Mutations in a nanobody designed against a DUF1905 protein

The target is a DUF1905 domain-containing protein from Pseudomonadota: MLTLSCGRTYTIDEKIRAEDWPDILLEQWSDERRRIPGWIQKPLACDFIAYAYAPSGRCFLLPVPALQRAWRHHGRRWIETYGRRSAYNPGYVSVSVPVPTEALMQAIVQAMVLN

The starting binder is a nanobody (VHH): EVQVVESGGGLVQPGGSLRLSCAASGFTFSTDNFAMGWYRQAPGNQHERVAWIYARGAAIYPDSVKGRFTISRDNAKNTGYLQMNSLKSEDTAVYYCATTPDSDSDGPRIYWGQGTQVTVSS

Here is the predicted structure of the unmutated complex.
């Protein structure tokens, strides 16, 4: 939880990668076979995602509404361009889409409300 | 065991070209769950990623090598390549192949080769 000096509070969820990857993983399916949506496709309680890479300490603060809007607009194209990555867990497989950080940040800027 | 071995480095004049190879073993290339790339390190510098290719063939490059370097791969040979054109003295470094044959966050780490020296004499 993050509280500003003005008293305004924002909720932050953290995601940490063990290596300095060139991309951000957008979780499409938490369990693909059972069609349980991943975090990019379901309502989230947090306002921001803090996405960090442990070796470099680089961190992105991703506003959730813009991030999910960018997924709705670009997600199919990103799947076709970058493919998907599976994470094998006991009893289920999670599926994510690796989106290069520059491409994702450009899409987030475009997805911010212009009205 | 996942292993990668780089080759193709050497001494070249400015403006020249080299093609590096990265032979991978211990896994089979997949269209869904595979990525690889090239990093370099010059003395006194941190590692710099110079190319990355995704399973579907899309590639990304930093501005420092844009238009001069091209990453590719041959799935039948389990081999990746880095074509380096218009080489500059600033490209002098040890070049490392990196691969991730499976899932990222809780799965295999990046596997590195021993490196191959590229020297661009000025």
């Amino acid at each position: 939880m993050l509280t500003l000096s003005c008293g305004r509070t924002y909720t932050i969820d953290e995601k940490i990668r063990a290596e300095d990857w060139p991309d951000i993983l957008l979780e499409q399916w938490s369990d693909e076979r059972r069609r349980i949506p991943g975090w990019i496709q379901k309502p989230l309680a947090c306002d921001f995602i803090a996405y960090a890479y442990a070796p470099s300490g680089r961190c992105f603060l991703l506003p959730v509404p813009a991030l999910q809007r960018a997924w709705r607009h670009h997600g199919r194209r990103w799947i076709e361009t970058y493919g998907r990555r599976s994470a094998y867990n006991p009893g289920y497989v999670s599926v994510s889409v690796p989106v290069p950080t520059e491409a994702l940040m450009q899409a987030i800027v475009q997805a911010m409300v212009l009205n | 065991e996942v292993q990668v071995v780089e080759s193709g480095g050497g001494l070249v004049q400015p403006g020249g070209s080299l093609r590096l190879s990265c032979a991978a073993s211990g896994f089979t290339f997949s269209t869904d769950n595979f990525a690889m790339g090239w990093y370099r390190q010059a003395p006194g510098n941190q590692h710099e990623r110079v190319a990355w290719i995704y399973a579907r063939g899309a590639a990304i490059y930093p501005d420092s090598v844009k238009g001069r370097f091209t990453i590719s791969r041959d799935n039948a040979k389990n081999t990746g390549y880095l074509q380096m054109n218009s080489l500059k003295s600033e490209d002098t470094a040890v070049y490392y192949c990196a691969t991730t044959p499976d899932s990222d966050s809780d799965g295999p780490r990046i596997y590195w080769g021993q490196g191959t020296q590229v020297t661009v004499s000025s």

The site on the target takes in D20 to D23, the helical residues I79 to Y82, the loop residues G83 and R84, and the strand residues R85 to N89, P98 and P100. At the start, the binder's CDR2 lies against target W21 to D23, T81, Y82, P98 and P100, while CDR1 and CDR3 between them reach target W21 and the strand around R85.

Residues are numbered sequentially along each chain, not by an antibody scheme. All structures and outcomes here are computed, and none has been checked by experiment. Each variant is made from and compared with the template, the best design so far, which is initially the starting binder.

What does A55F do in CDR2?

Result: The variant is level with the template by the score and is not kept. Binder A55 only grazes target Y82, and the larger phenylalanine finds no lasting contact, so its extra hydrophobic surface appears to go unused.

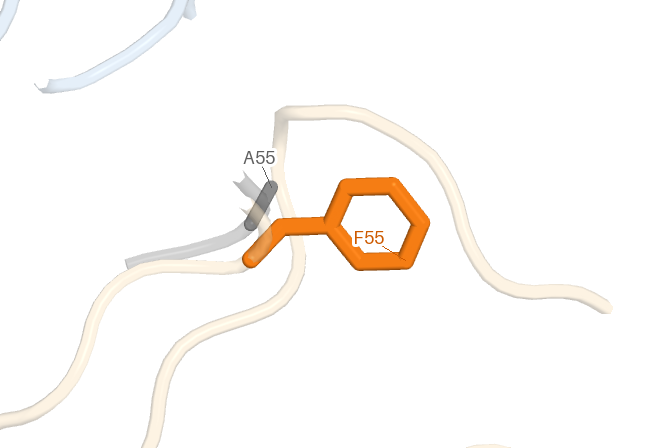
Binder A55F is shown with the old side chain in gray and the new in orange; target residues, blue in the close-ups, are too distant to be drawn here. Only one of the repeated predictions is pictured each time, with dashes for its possible hydrogen bonds; the text follows the consensus of the predictions, so the two can differ.

What happens with A35I/A58G, in CDR1 and CDR2?

Result: The pair is predicted to strengthen binding and becomes the template. Binder A35 hardly reaches target R85, whereas the longer isoleucine rests against it. Binder A58 lies against target T81 and Y82, while G58 makes a hydrogen bond with T81, backbone to backbone, and nearby binder R56 gains contact with target E80, T81 and Y82. Removing the methyl group may let CDR2 settle closer to the helix, though this variant cannot divide the credit between the two mutations.

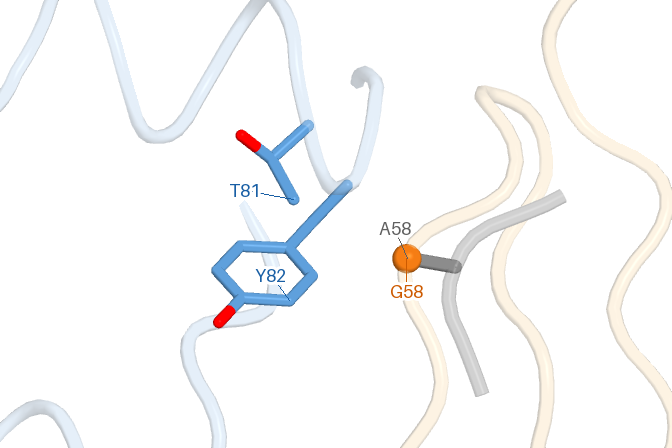
Binder A58G is shown beside target T81 and Y82.

How does I35T/G58A compare?

Result: It is inferior by the score. Threonine, smaller and more polar than isoleucine, makes only glancing contact with target W21 and R85. Binder A58 trades the backbone hydrogen bond for contact with target T81 and Y82, and binder R56 loses touch with target E80, Y82 and G83. Both earlier changes in contact are largely undone, and either could account for the decline.

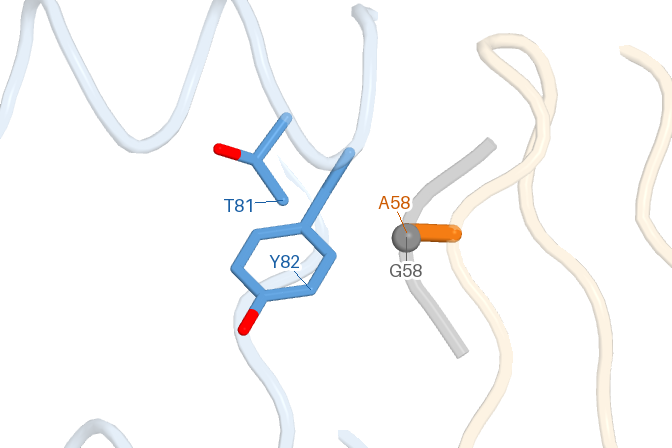
Binder G58A is shown with target T81 and Y82.

What is the effect of Y54M in CDR2?

Result: The mutation is computed to be strongly unfavorable. Binder Y54 makes a hydrogen bond to target D23 and nestles among D23, Y82, P98 and P100. With methionine, the binder can no longer be placed reliably on the target, so no new contacts can be described. A flexible thioether offers neither the flat ring nor the hydroxyl, which probably explains the loss.

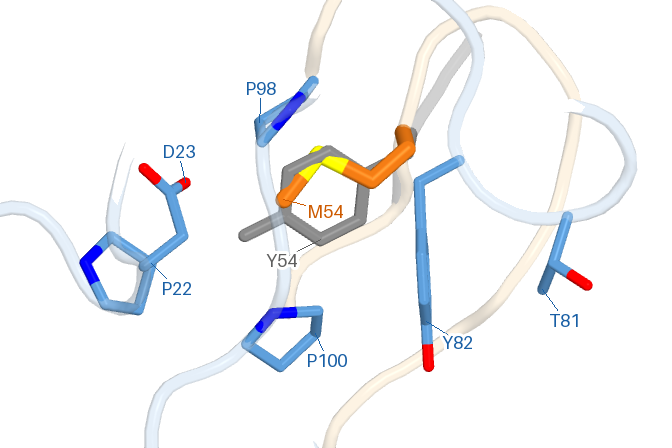
Binder Y54M is laid onto the earlier design's pose, among target D23, Y82, P98 and P100.

What comes of S103Q/I110Y in CDR3?

Result: These mutations are predicted to weaken binding. Binder S103 only brushes target R85, S86 and Y88, whereas glutamine lies against R85 and makes a hydrogen bond to it. Binder I110 touches target E19 and W21, but tyrosine keeps only W21. The new hydrogen bond is not enough to improve the design, and the cost cannot be assigned to either mutation alone.

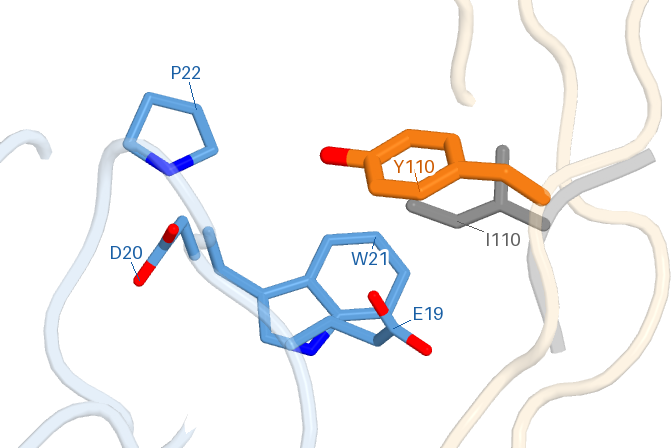
Binder I110Y is shown near target E19, D20, W21 and P22.

How does G57P fare in CDR2?

Result: By the score it is far inferior. Binder G57 has only a faint contact with target T81, yet the proline variant has no dependable binding position. Glycine allows backbone angles that proline forbids, so the shape of the loop may be what suffers.

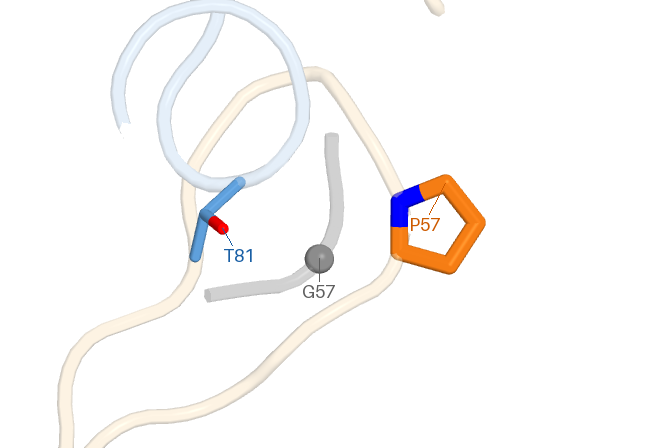
Binder G57P is shown next to target T81.

What does N33Y/I110V do, across CDR1 and CDR3?

Result: The combination is computed to be unfavorable. Binder N33 rests against target R85, and tyrosine extends that contact to R84. Valine keeps the contacts of binder I110 with target E19 and W21. Elsewhere, binder T100 and P101 lose their hydrogen bonds to R85. The bulky ring may disturb how R85 meets CDR3, although a contribution from valine cannot be excluded.

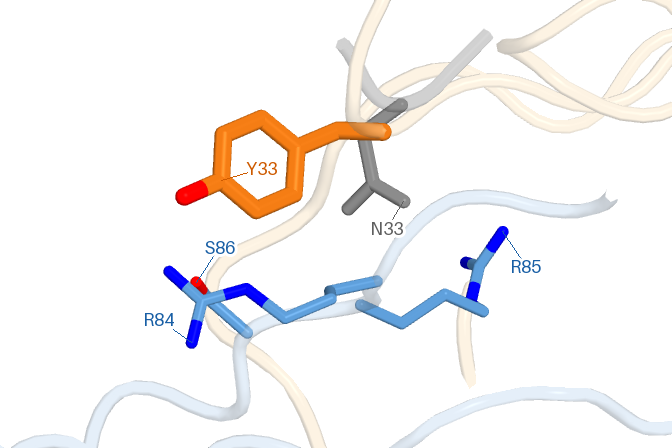
Binder N33Y is shown with target R84, R85 and S86.

What about Y54M/D106G?

Result: Binding is predicted to weaken greatly, and the binder's placement becomes uncertain. Binder D106, in CDR3, has no stable target contact to lose. Y54M removes the tyrosine that meets target D23 and Y82 and causes a large loss by itself, so little can be learned here about D106G.

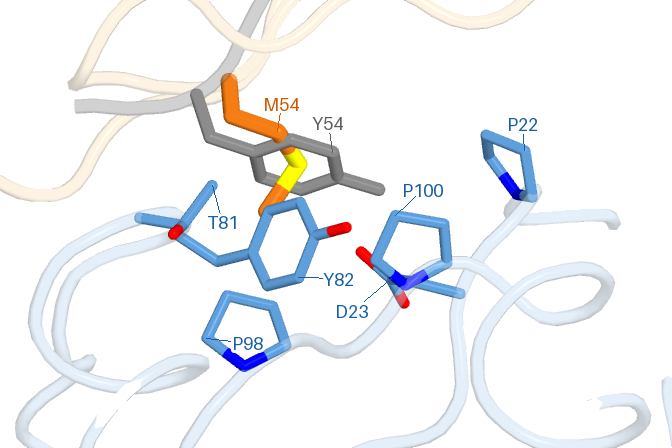
Binder Y54M is shown with target P22, D23, Y82, P98 and P100.

How does G57E compare with the template?

Result: It is computed to be highly unfavorable. Glycine's light touch on target T81 gives way to a complex too uncertain to interpret. Glutamate and proline are very different yet fare alike, which suggests that binder position 57 needs glycine's backbone freedom or lacks room for a side chain.

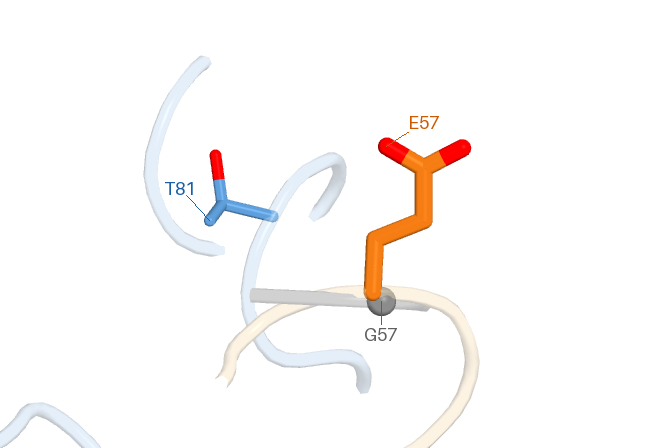
Binder G57E is shown beside target T81.

What happens with Y54V/G57S?

Result: This variant is far inferior by the score, with no trustworthy arrangement of the two proteins. Valine cannot reproduce tyrosine's hydrogen bond to target D23, and serine adds a side chain where glycine skims target T81. Both binder positions are already sensitive to other mutations, so either change could be responsible.

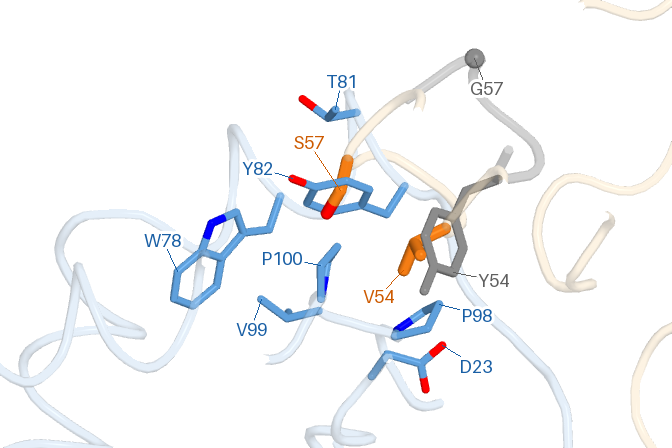
Binder Y54V/G57S is laid onto the earlier design's pose, near target D23, T81, Y82, P98 and P100.

What is the effect of G58N/T100R, in CDR2 and CDR3?

Result: The pair is predicted to weaken binding sharply, leaving no reliable model of the complex. In the template, binder G58 bonds to the backbone of target T81, while binder T100 touches target W21 and makes a hydrogen bond to R85. Asparagine may crowd the helix, and arginine may bring unwelcome bulk and positive charge beside R85, but the two effects are not separated.

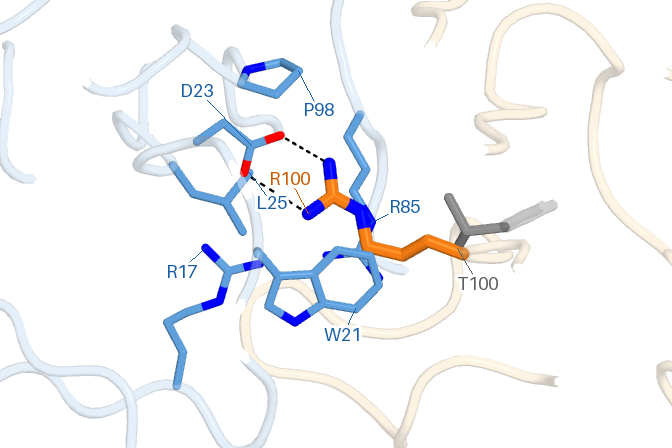
Binder T100R is shown among target R17, W21, D23 and R85.

How does N33D/Y54S fare?

Result: It is computed to be very unfavorable, and the new contacts cannot be determined. Aspartate might seem a good partner for target R85, which binder N33 touches, but its own effect cannot be read here. Serine is the likelier cause, since it keeps a hydroxyl but lacks the ring that carries it out to target D23.

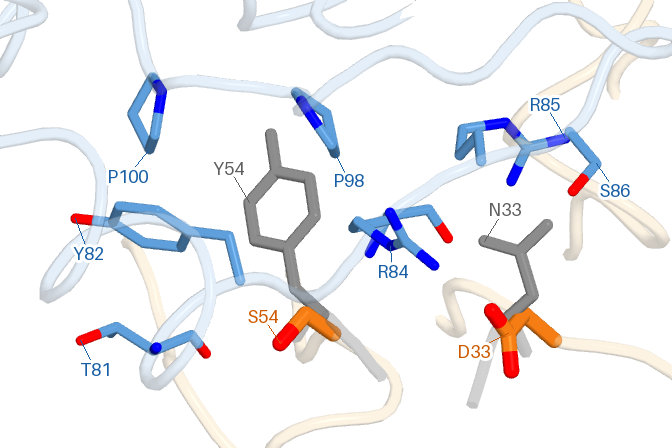
Binder N33D/Y54S is laid onto the earlier design's pose, with target Y82, R85, P98 and P100.

What does P108D do in CDR3?

Result: The variant is superior by the score and becomes the template. Binder P108 simply leans on target W21, whereas aspartate makes a hydrogen bond to W21 and a salt bridge with target R17. A carboxylate appears to suit this patch, where both arginine and the tryptophan ring can donate hydrogen bonds.

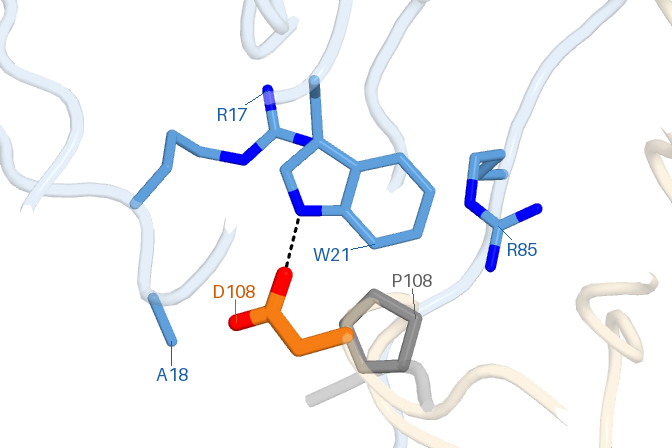
Binder P108D is shown with target R17, A18, W21 and R85.

What comes of T100V, also in CDR3?

Result: The mutation is predicted to strengthen binding and is carried forward. Valine is close to threonine in shape, with a methyl group in place of the hydroxyl. It keeps the contact with target W21, and its backbone makes a hydrogen bond to target R85. Binder D102 gains a salt bridge with R85, while binder D108 loses the one with target R17. The benefit may come from a more hydrophobic neighbor for W21 together with the rearranged bonds around R85.

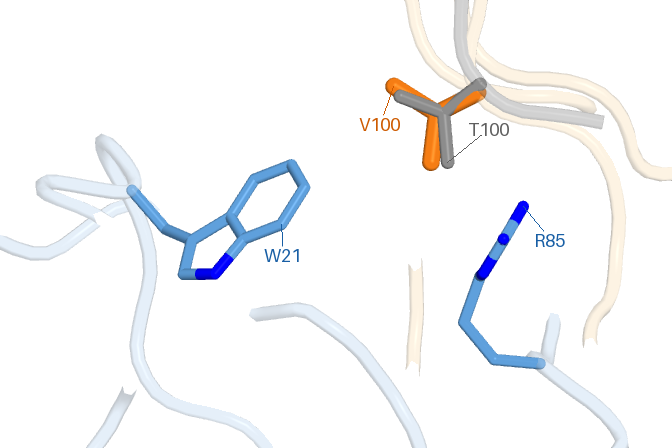
Binder T100V is shown with target W21 and R85.

How does Y54V behave on its own?

Result: It is far inferior by the score, and the binder has no well-defined position on the target. Valine is hydrophobic, but it is probably too short to span target Y82, P98 and P100 as tyrosine does, and its side chain cannot bond to target D23. The loss needs no accompanying change at binder G57.

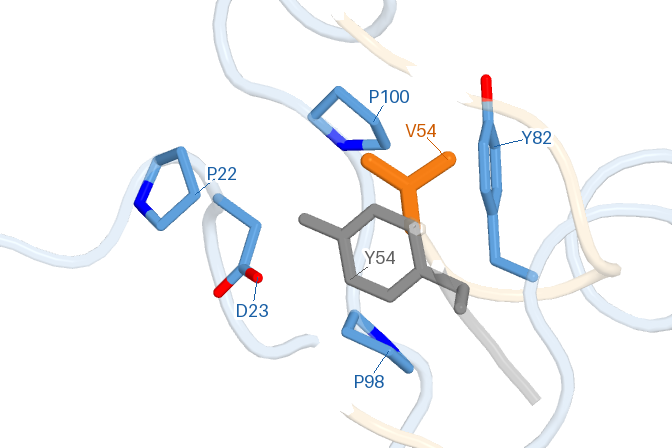
Binder Y54V is laid onto the earlier design's pose, facing target P22, D23, Y82, P98 and P100.

And what does G58A do alone?

Result: It is computed to be unfavorable. Alanine again touches target T81 and Y82 at the expense of the backbone hydrogen bond. Binder N33, V100 and D102 also lose their bonds to target R85, and new contacts from binder D108 to target R17 and binder I110 to target E19 do not compensate. With I35 unchanged, this isolates a preference for glycine over alanine, perhaps because even a methyl group shifts how the binder sits.

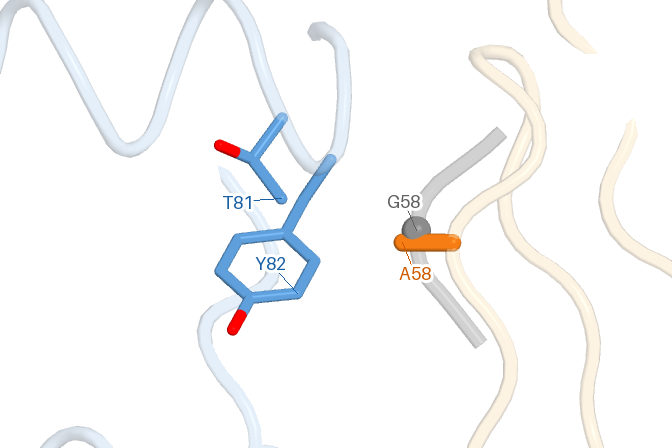
Binder G58A is shown alongside target T81 and Y82.

What is the effect of Y54I?

Result: Isoleucine is predicted to weaken binding severely. Tyrosine's contacts with target D23, Y82, P98 and P100 give way to an uncertain complex, as with methionine and valine. Hydrophobicity alone seems insufficient, although these variants do not distinguish the value of the ring from that of its hydroxyl.

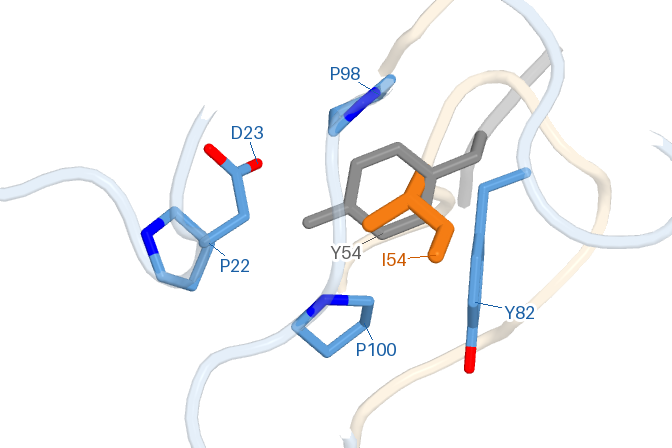
Binder Y54I is laid onto the earlier design's pose, beside target P22, D23, Y82, P98 and P100.

What happens with R56H/D108N, in CDR2 and CDR3?

Result: The pair is far inferior by the score. Binder R56 stretches along target E80 to G83, while histidine keeps only G83 and adds a hydrogen bond to the backbone of target I79. Binder D108 has a salt bridge with target R85 in this template, and neutral asparagine retains only the contact with target W21. Binder V100 and D102 also lose their bonds to R85, and binder F29 leaves target Y88. Reduced helix contact and lost charge pairing are both plausible causes.

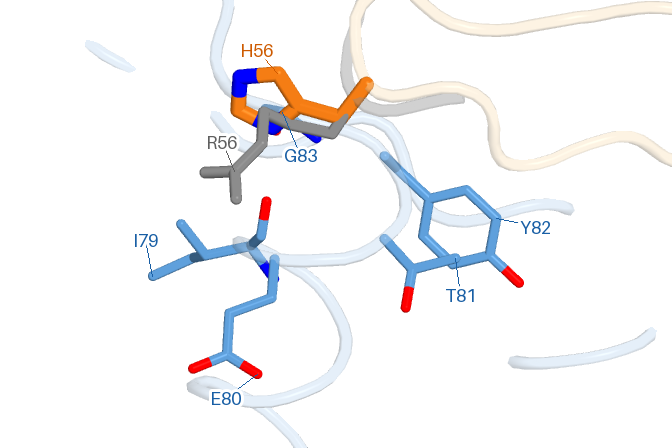
Binder R56H is shown with target I79, E80, T81, Y82 and G83.

The best design overall carries A35I/A58G/T100V/P108D. It is far superior to the starting binder by the score, and its interface is predicted with confidence.

Its sequence is: EVQVVESGGGLVQPGGSLRLSCAASGFTFSTDNFIMGWYRQAPGNQHERVAWIYARGGAIYPDSVKGRFTISRDNAKNTGYLQMNSLKSEDTAVYYCATVPDSDSDGDRIYWGQGTQVTVSS

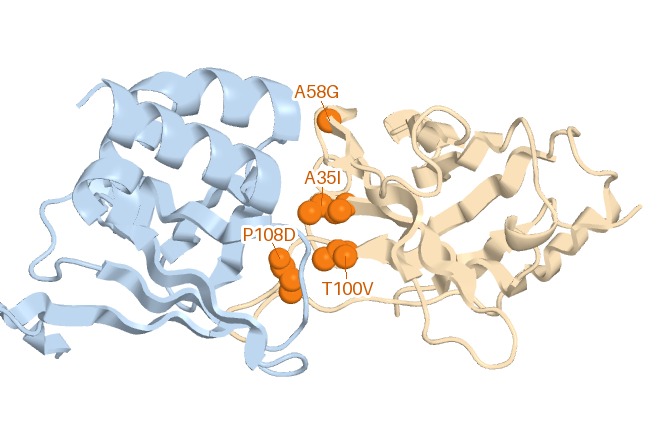
The whole final complex is shown with the target in pale blue, the binder in pale orange and the side chains that differ from the start as orange spheres.

What does this target want from a binder?

In CDR2, the predictions favor tyrosine at binder position 54, bonded to target D23 and seated among Y82, P98 and P100. They favor glycine at 57 and 58, which probably lets the loop approach target T81 while binder R56 lies along the helix. Binder W52 and I60 add hydrophobic contact around target P22, though neither is varied here.

Around target W21 and R85, the predictions favor nonpolar contact combined with negative charge: valine at binder position 100 and aspartate at 108, with binder D102 also pairing with R85. Isoleucine at 35 fits this pattern, but its support comes only from paired mutations.

The clearest changes to avoid are aliphatic replacements for binder Y54, proline or glutamate at 57, and alanine at 58. Variants that lose CDR3's bonds to target R85 also fare poorly, so the predictions favor preserving that network over gaining a contact elsewhere.